# Nanobody substitutions against a macro domain-containing protein

The target was a macro domain-containing protein from the Terrabacteria group.

Target sequence: MAEPALPPEPDGAIRFGRTMIIAVVGDLLDQRAEGVVFPANRRGVLGAVSTLGMVGRRPLGGSEIEREAMAQAPLELGTAIVTGATGLESRGVRHVVHAVVHRALGEPARVEDMRRAVGATILGADQARLRTLAIPLLGVDSGPGLVDPEPFVVAFVEETVATIRRSSPRLDRFTVTCRFQDHADATMKAFLRARERSWVRSR

Starting nanobody sequence: EVQLVESGGGLVQAGGSLRLFCAASGFTLSDDWVAWLRQAPGKRREWVALIYNKGVTQYADSVKDRFTISRDNAKNTVSLQMNSLKPEDTAIYFCARQRPGTPRLWGQGTQVTVSS

The two are predicted to dock like this:
Amino acid sequence: MAEPALPPEPDGAIRFGRTMIIAVVGDLLDQRAEGVVFPANRRGVLGAVSTLGMVGRRPLGGSEIEREAMAQAPLELGTAIVTGATGLESRGVRHVVHAVVHRALGEPARVEDMRRAVGATILGADQARLRTLAIPLLGVDSGPGLVDPEPFVVAFVEETVATIRRSSPRLDRFTVTCRFQDHADATMKAFLRARERSWVRSR
Amino acid sequence: EVQLVESGGGLVQAGGSLRLFCAASGFTLSDDWVAWLRQAPGKRREWVALIYNKGVTQYADSVKDRFTISRDNAKNTVSLQMNSLKPEDTAIYFCARQRPGTPRLWGQGTQVTVSS
């Protein structure tokens, strides 16, 4: 069955429904996305430094974004909440989507909590009418050193594709930010494989 | 004015079923996420189930396959069907509305008591 005519895919991107997906090495806040995704814990306290550039001297503790997230606690693993983006407006950000992947500040994410949170994140971005979203490769940077990224990449990609198919979000661009090029490459390879499986099944 | 009201709570024997309702007044729920949470005596409030504005659902592991959250936009309600109830399901049940950039709106709660 033929898909509706859509604009050509940019180099290195893959389309699912109306959503253009790309994985890049880069800072979450440099993507000029209307929404950015922060990993969150159950209390809404900001703390995943690798994702927010806290090592890069961003004072996110005590921020209005943090206060809004904490005001919605208790947050549940595998869910998401959407706050304003106070302090990030000059980057084009309208909302922050908080993906609840950590049981507590500093604890590594579990694959299945991350999987559910990815789906919730896409639904939250759509509810907030965001057209573009930047999201880190959740869970991969959350532990000490040697984390096998493959289970996280597989779950992330599977849930992203499943949620797009199930809910048909009005999201035009979904940019996955990665720390390392091999993570970006693995992510795009997994999306390509998911697209190929979808094509075979639809026959 | 603007409020959520829970109903349908009560006393039920273990193994029984109960259906809770969350009704909105003063606003329309159709674009909102709605969650059910519960609080047992002496315990912290815990998340139970969530229904998104597009009808996708999520459940806490402790209630999965026993509870079903559903939305009726025509009646401006969300419900929680609770089957195979256990004494540990005894709690005050709250519904909460979630909107982007807005604090949650909470109902006042309805008591569910499951006797052995």
């Amino acid at each position: 069955m033929a898909e509706p005519a859509l604009p050509p895919e940019p180099d290195g991107a893959i389309r699912f429904g109306r959503t253009m997906i790309i994985a890049v090495v880069g800072d979450l806040l440099d993507q000029r996305a209307e929404g950015v995704v922060f990993p969150a814990n159950r209390r809404g306290v900001l703390g995943a430094v690798s994702t927010l550039g806290m090592v890069g001297r961003r004072p996110l503790g005590g921020s209005e974004i943090e206060r809004e997230a904490m005001a919605q606690a208790p947050l549940e693993l595998g869910t998401a909440i959407v706050t304003g983006a106070t302090g990030l407006e000059s980057r084009g950000v309208r909302h922050v989507v908080h993906a609840v992947v950590h049981r507590a500040l500093g604890e590594p994410a579990r694959v299945e909590d991350m999987r559910r949170a990815v789906g919730a994140t896409i639904l939250g971005a759509d509810q907030a009418r965001l057209r573009t979203l930047a999201i880190p490769l959740l869970g991969v940077d959350s532990g000490p050193g040697l984390v096998d990224p493959e289970p996280f990449v597989v779950a992330f990609v599977e849930e992203t594709v499943a949620t797009i198919r199930r809910s048909s979000p009005r999201l035009d661009r979904f940019t996955v930010t990665c720390r390392f090029q091999d993570h970006a490459d693995a992510t795009m390879k997994a999306f390509l494989r998911a697209r190929e499986r979808s094509w075979v099944r639809s026959r | 004015e603007v409020q959520l009201v829970e109903s349908g709570g009560g006393l039920v024997q273990a193994g029984g079923s109960l259906r809770l309702f969350c009704a909105a007044s003063g606003f329309t729920l159709s674009d909102d996420w709605v969650a059910w949470l519960r609080q047992a005596p002496g315990k912290r409030r815990e998340w139970v189930a969530l229904i998104y504005n597009k009808g996708v659902t999520q459940y806490a592991d402790s209630v999965k396959d026993r509870f079903t959250i559903s939305r009726d936009n025509a009646k401006n309600t969300v419900s929680l069907q609770m089957n195979s109830l256990k004494p540990e399901d005894t709690a005050i049940y709250f519904c909460a509305r979630q909107r982007p950039g807005t604090p949650r709106l909470w109902g006042q709660g309805t008591q569910v008591t499951v006797s052995s």

Every structure and binding effect described here was predicted by computation rather than measured.

## p.Pro100Val

Pro100, in the binder's CDR3 loop, rested against target residues Val82, Gln127 and Ala128. When p.Pro100Val was introduced into the starting design, the first incumbent, predicted binding declined sharply. The mutant could not be placed reliably on the target. Valine is also nonpolar, so proline's ring shape or its restraint on the backbone probably mattered.

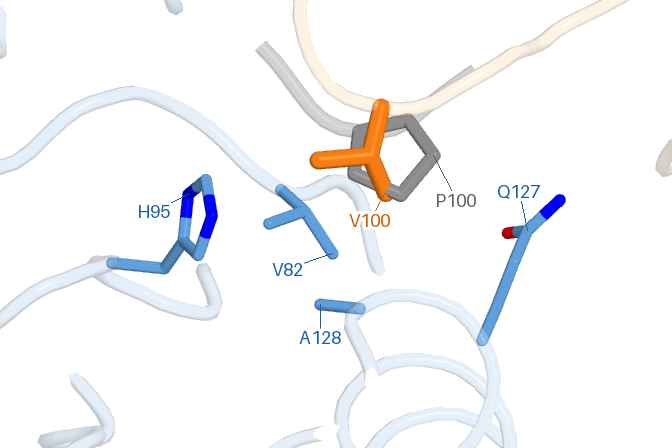
The p.Pro100Val site, with the old side chain gray, the new one orange, and target Val82, Gln127 and Ala128 blue. These views use one predicted model apiece and draw its polar contacts as dashes; the text counts only contacts that most of the models share.

## p.Trp33Tyr

Trp33 in CDR1 lay against the target helix at Leu123, Gly124 and Gln127, hydrogen bonding to the last. In the p.Trp33Tyr mutant, the binder's modelled hold was far weaker. No dependable binding mode emerged. Tyrosine's smaller ring may not fill the space that a glycine leaves on a helix surface.

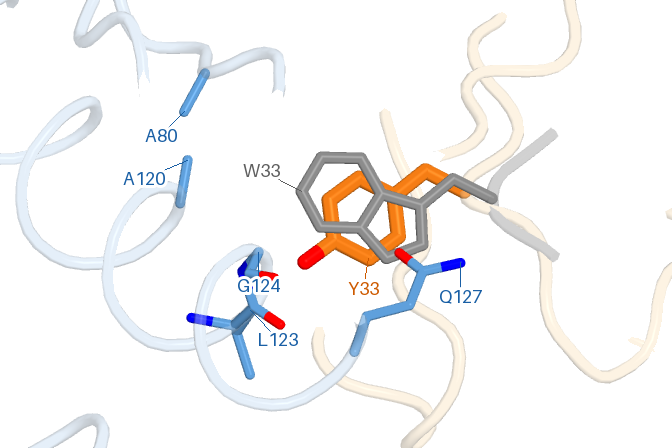
The p.Trp33Tyr site beside target Leu123, Gly124 and Gln127.

## p.Gly101Ala and p.Thr102Gln

In CDR3, Gly101 shared a backbone hydrogen bond with target Val82, while Thr102 grazed target Gln72. In terms of predicted binding, p.Gly101Ala with p.Thr102Gln was an improvement, and this mutant became the incumbent.

Ala101 kept the bond and added packing against target Thr83, whereas Gln102 made no lasting contact. Alanine's methyl group may both cover the target strand and stiffen the loop, but neither substitution was tested alone.

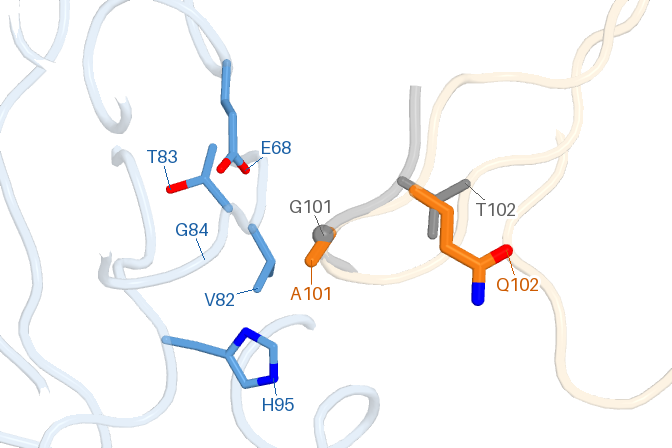
The p.Gly101Ala and p.Thr102Gln sites with target Val82, Thr83 and Gly84.

## p.Arg104Ala

Arg104 in CDR3 only brushed target Gln72, Pro74 and Ile81. Versus the incumbent, the p.Arg104Ala mutant was predicted to be much the weaker binder. Its placement was uncertain, and such light contacts do not explain so large a loss.

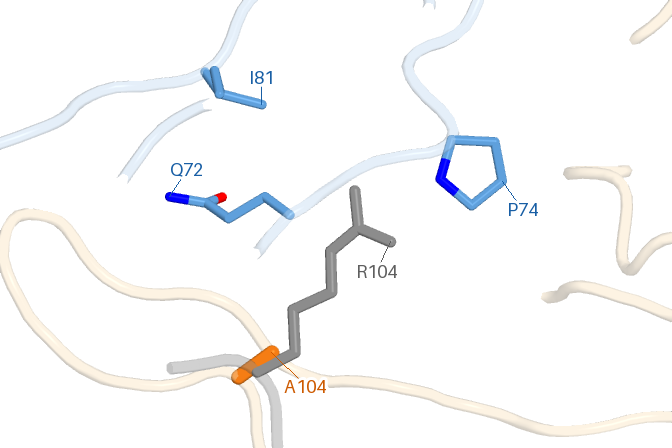
The p.Arg104Ala mutant overlaid on the earlier pose, near target Gln72, Pro74 and Ile81.

## p.Gln58Ile

Gln58 in CDR2 hydrogen bonded to the backbone of target Gly78. Carrying p.Gln58Ile, the nanobody was expected to bind worse than the incumbent. Isoleucine leaned on target Gly78, Thr79 and Arg116, but its side chain cannot hydrogen bond, and the packing apparently did not compensate.

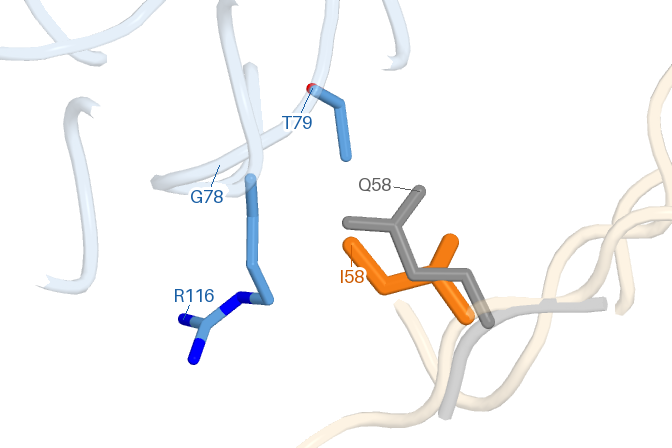
The p.Gln58Ile site with target Gly78, Thr79 and Arg116.

## p.Gln58Arg and p.Pro100Val

Binder Gln58 bonded to target Gly78, and binder Pro100 sat against target Val82, Gln127 and Ala128. When p.Gln58Arg and p.Pro100Val entered the incumbent together, computed binding fell steeply. No convincing complex formed. Given its earlier result, the valine could account for this, leaving arginine's effect unknown.

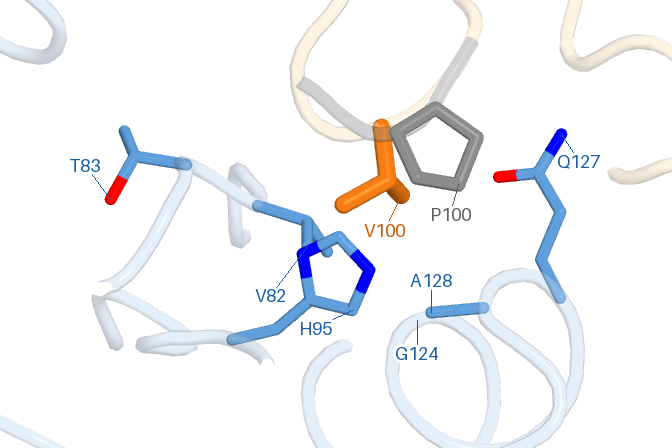
The p.Pro100Val site overlaid on the earlier pose, near target Val82, Gln127 and Ala128.

## p.Gln98Pro

In the incumbent, Gln98 of CDR3 made a backbone hydrogen bond to target Gln127. In the p.Gln98Pro mutant, the predicted grip on the target was much weaker. Its contacts could not be assigned with confidence. Proline lacks a backbone NH and restricts backbone angles, so it may have disrupted the loop's bonding or shape.

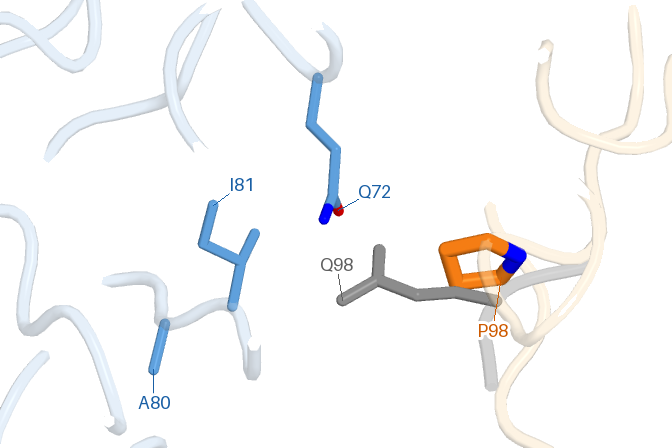
The p.Gln98Pro mutant overlaid on the earlier pose, near target Gln72, Ala80 and Ile81.

## p.Tyr52Glu and p.Ala101Asp

Tyr52 in CDR2 covered target Ala120 and Leu123, while binder Ala101 met target Val82 and Thr83. For modelled binding, p.Tyr52Glu with p.Ala101Asp was a large step backward. The mutant had no trustworthy placement. Burying a carboxylate at either packing site could be costly, though the two effects cannot be separated.

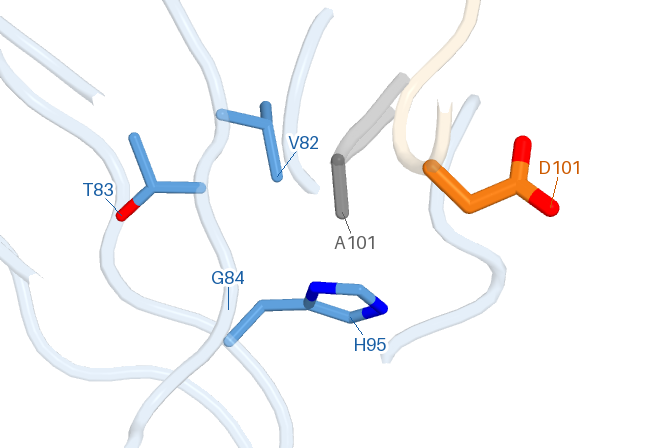
The p.Ala101Asp site overlaid on the earlier pose, near target Val82 and Thr83.

## p.Val56Phe

Val56 in CDR2 touched target Leu123. Versus the incumbent, the p.Val56Phe mutant was predicted to be the stronger binder, and it took over. Phenylalanine kept that contact and also reached target Arg166 and Ser167. Its broad ring probably bridged helical surfaces that valine was too short to span.

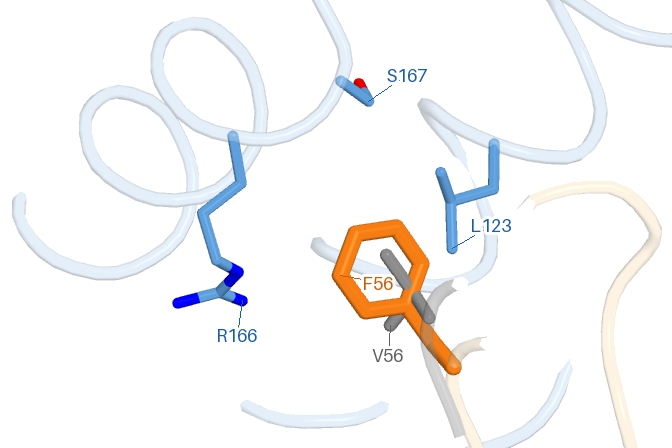
The p.Val56Phe site with target Leu123, Arg166 and Ser167.

## p.Asn53Asp

Asn53 in CDR2 made only glancing contact with target Gln127. Carrying p.Asn53Asp, the nanobody was computed to bind better, and the substitution was kept. Aspartate, similar in size but negatively charged, touched the same residue just as lightly, so the contacts leave the gain unexplained.

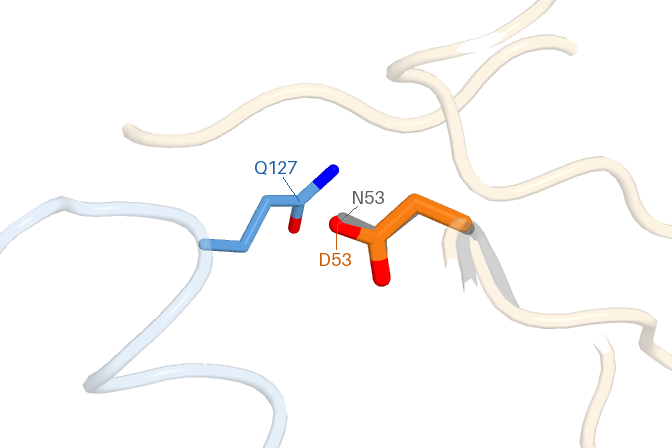
The p.Asn53Asp site beside target Gln127.

## p.Arg99Ile

Arg99 in CDR3 had no consistent contact with the target. When p.Arg99Ile was introduced, predicted binding dropped sharply. No reliable pose was available to explain why, although arginine may help organize the loop from within the binder.

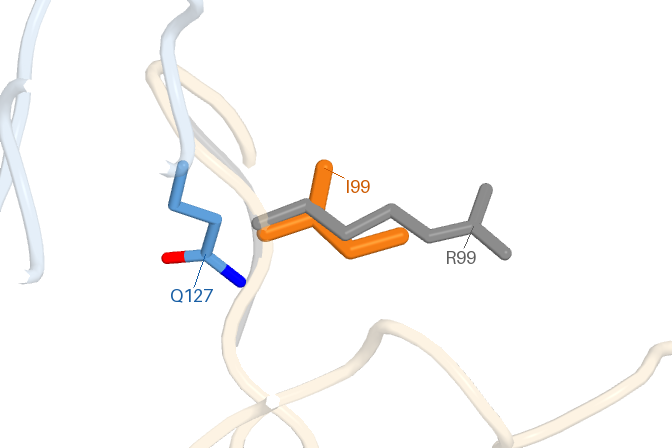
The p.Arg99Ile site with target Gln127.

## p.Asp31Thr and p.Tyr52Met

Asp31 in CDR1 skimmed target Gln127, and binder Tyr52 lay over target Ala120 and Leu123. With p.Asp31Thr and p.Tyr52Met, the binder's computed hold was far weaker. Its orientation was unresolved. Flexible methionine may be a poor replacement for a flat ring, but either substitution could be responsible.

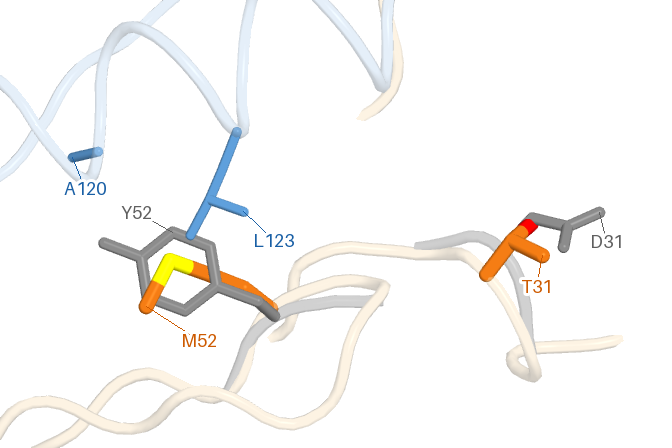
The p.Asp31Thr and p.Tyr52Met mutant overlaid on the earlier pose, with target Ala120 and Leu123.

## p.Phe56Glu

Binder Phe56 spanned target Leu123, Arg166 and Ser167. In terms of predicted binding, p.Phe56Glu was a step backward. Glutamate still touched Leu123 and formed a salt bridge with Arg166. An ion pair must pay for shedding water, and this one was probably worth less than the aromatic packing.

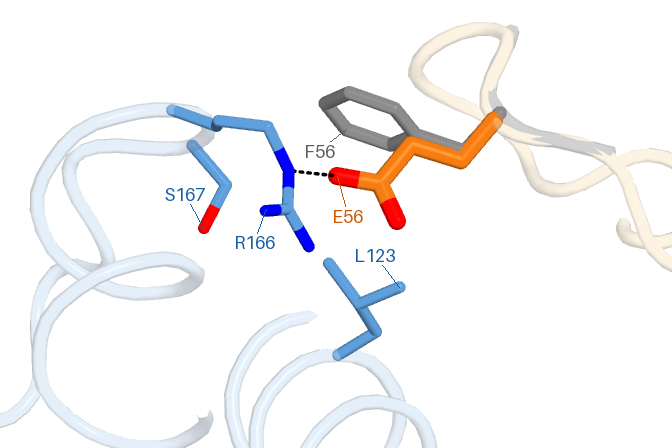
The p.Phe56Glu site with target Leu123, Arg166 and Ser167.

## p.Asp53Glu

Binder Asp53 just reached target Gln127. Versus the incumbent, the p.Asp53Glu mutant was modelled as the weaker binder. The longer side chain packed against Gln127 but brought its negative charge near target Asp126, suggesting repulsion.

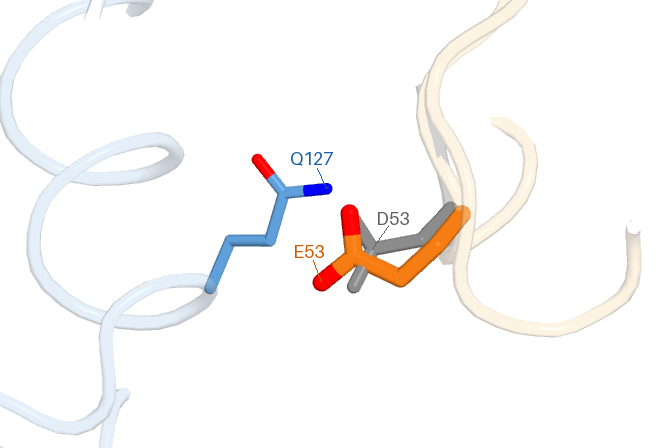
The p.Asp53Glu site beside target Gln127.

## p.Asp53Tyr

The incumbent still had Asp53 at the fringe of target Gln127. Carrying p.Asp53Tyr, the nanobody was predicted to bind far worse. Tyrosine pressed against target Asp126 and Gln127. Elsewhere, binder Trp33 gained contact with target Ala80, while framework Trp47 lost target Thr79. The bulky ring may have shifted the whole binder, and alongside the glutamate result it suggests that this position suits short side chains.

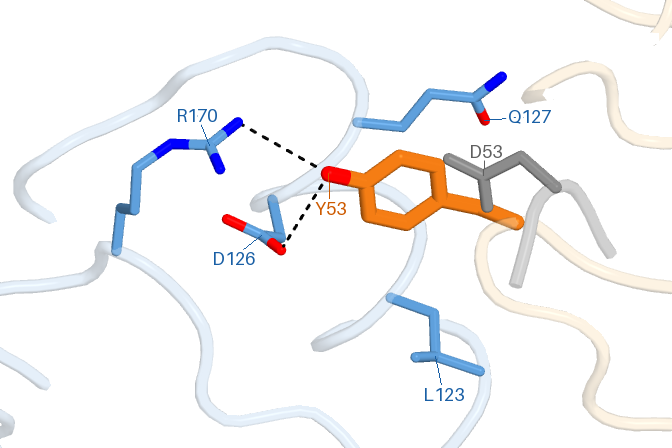
The p.Asp53Tyr site with target Leu123, Asp126 and Gln127.

## p.Arg99Pro

Binder Arg99 still lacked a regular partner on the target. When p.Arg99Pro was introduced, modelled binding declined steeply. The complex was poorly defined, so contacts offer no explanation. Like isoleucine, proline removes a charge and limits backbone freedom, either of which might disturb CDR3.

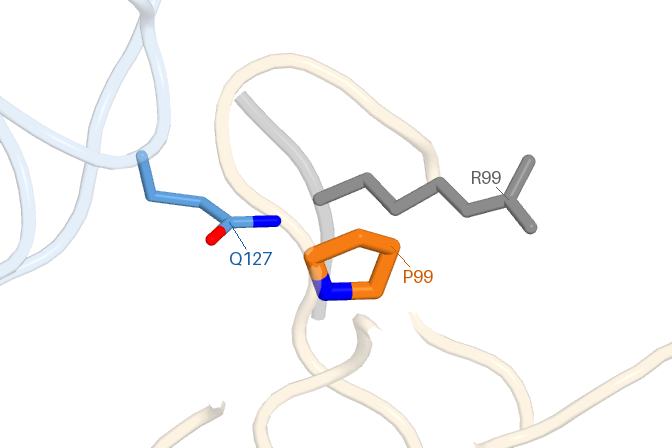
The p.Arg99Pro site with target Gln127.

## p.Trp33Met

Binder Trp33 covered target Leu123, Gly124 and Gln127 and hydrogen bonded to Gln127. In the p.Trp33Met mutant, the predicted hold was much weaker.

Methionine retained only the packing on Gln127, and binder Gln98 lost a hydrogen bond to the backbone of target Ala80. Binder Asp53 settled against target Gln127, and binder Asp61 gained a salt bridge with target Arg116. These additions apparently could not replace tryptophan's broad, hydrogen-bonding ring.

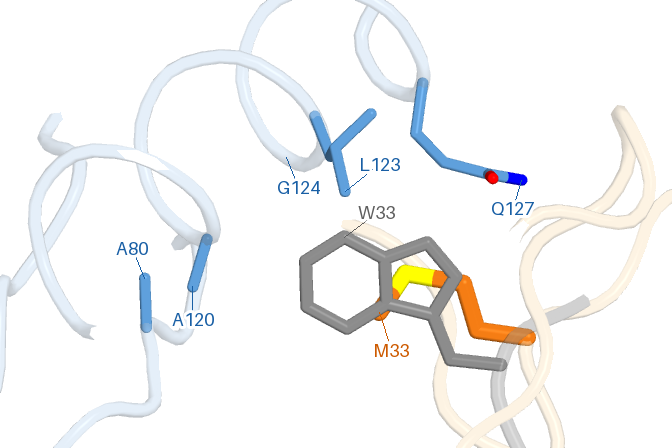
The p.Trp33Met site with target Ala80, Leu123, Gly124 and Gln127.

## The resulting design

The best design carried p.Asn53Asp, p.Val56Phe, p.Gly101Ala and p.Thr102Gln. It was predicted to bind far better than the starting nanobody, with moderate confidence in the modelled interface.

Final sequence: EVQLVESGGGLVQAGGSLRLFCAASGFTLSDDWVAWLRQAPGKRREWVALIYDKGFTQYADSVKDRFTISRDNAKNTVSLQMNSLKPEDTAIYFCARQRPAQPRLWGQGTQVTVSS

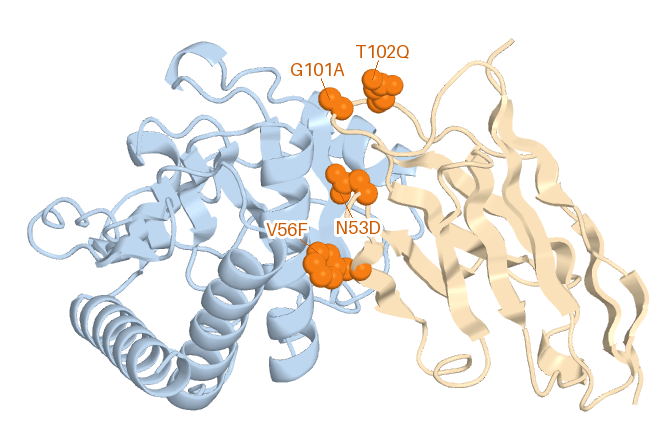
The whole final complex, with the target pale blue, the binder pale orange and the substituted side chains as orange spheres.

## What this target wants from a binder

The predictions favor aromatic side chains over the helical surface around target Leu123: tryptophan at binder position 33, phenylalanine at 56 and probably tyrosine at 52, which was only changed alongside other positions. Nearby, they favor a short aspartate at 53. Binder Lys54 paired with target Asp126, and framework Leu37 and Trp47 supplied further packing, but none of these was varied.

Along the target strand from Gly78 to Thr83, the favored design made hydrogen bonds to the backbone through binder Gln58, Gln98 and Ala101, with Pro100 lodged between strand and helix. Ala101 was favored together with Gln102.

The predictions argue against shrinking binder Trp33, enlarging Asp53, putting glutamate at 56 or trading the hydrogen bond at 58 for nonpolar packing. They also favor keeping Gln98, Arg99, Pro100 and Arg104 in CDR3, even though the two arginines made little or no contact with the target.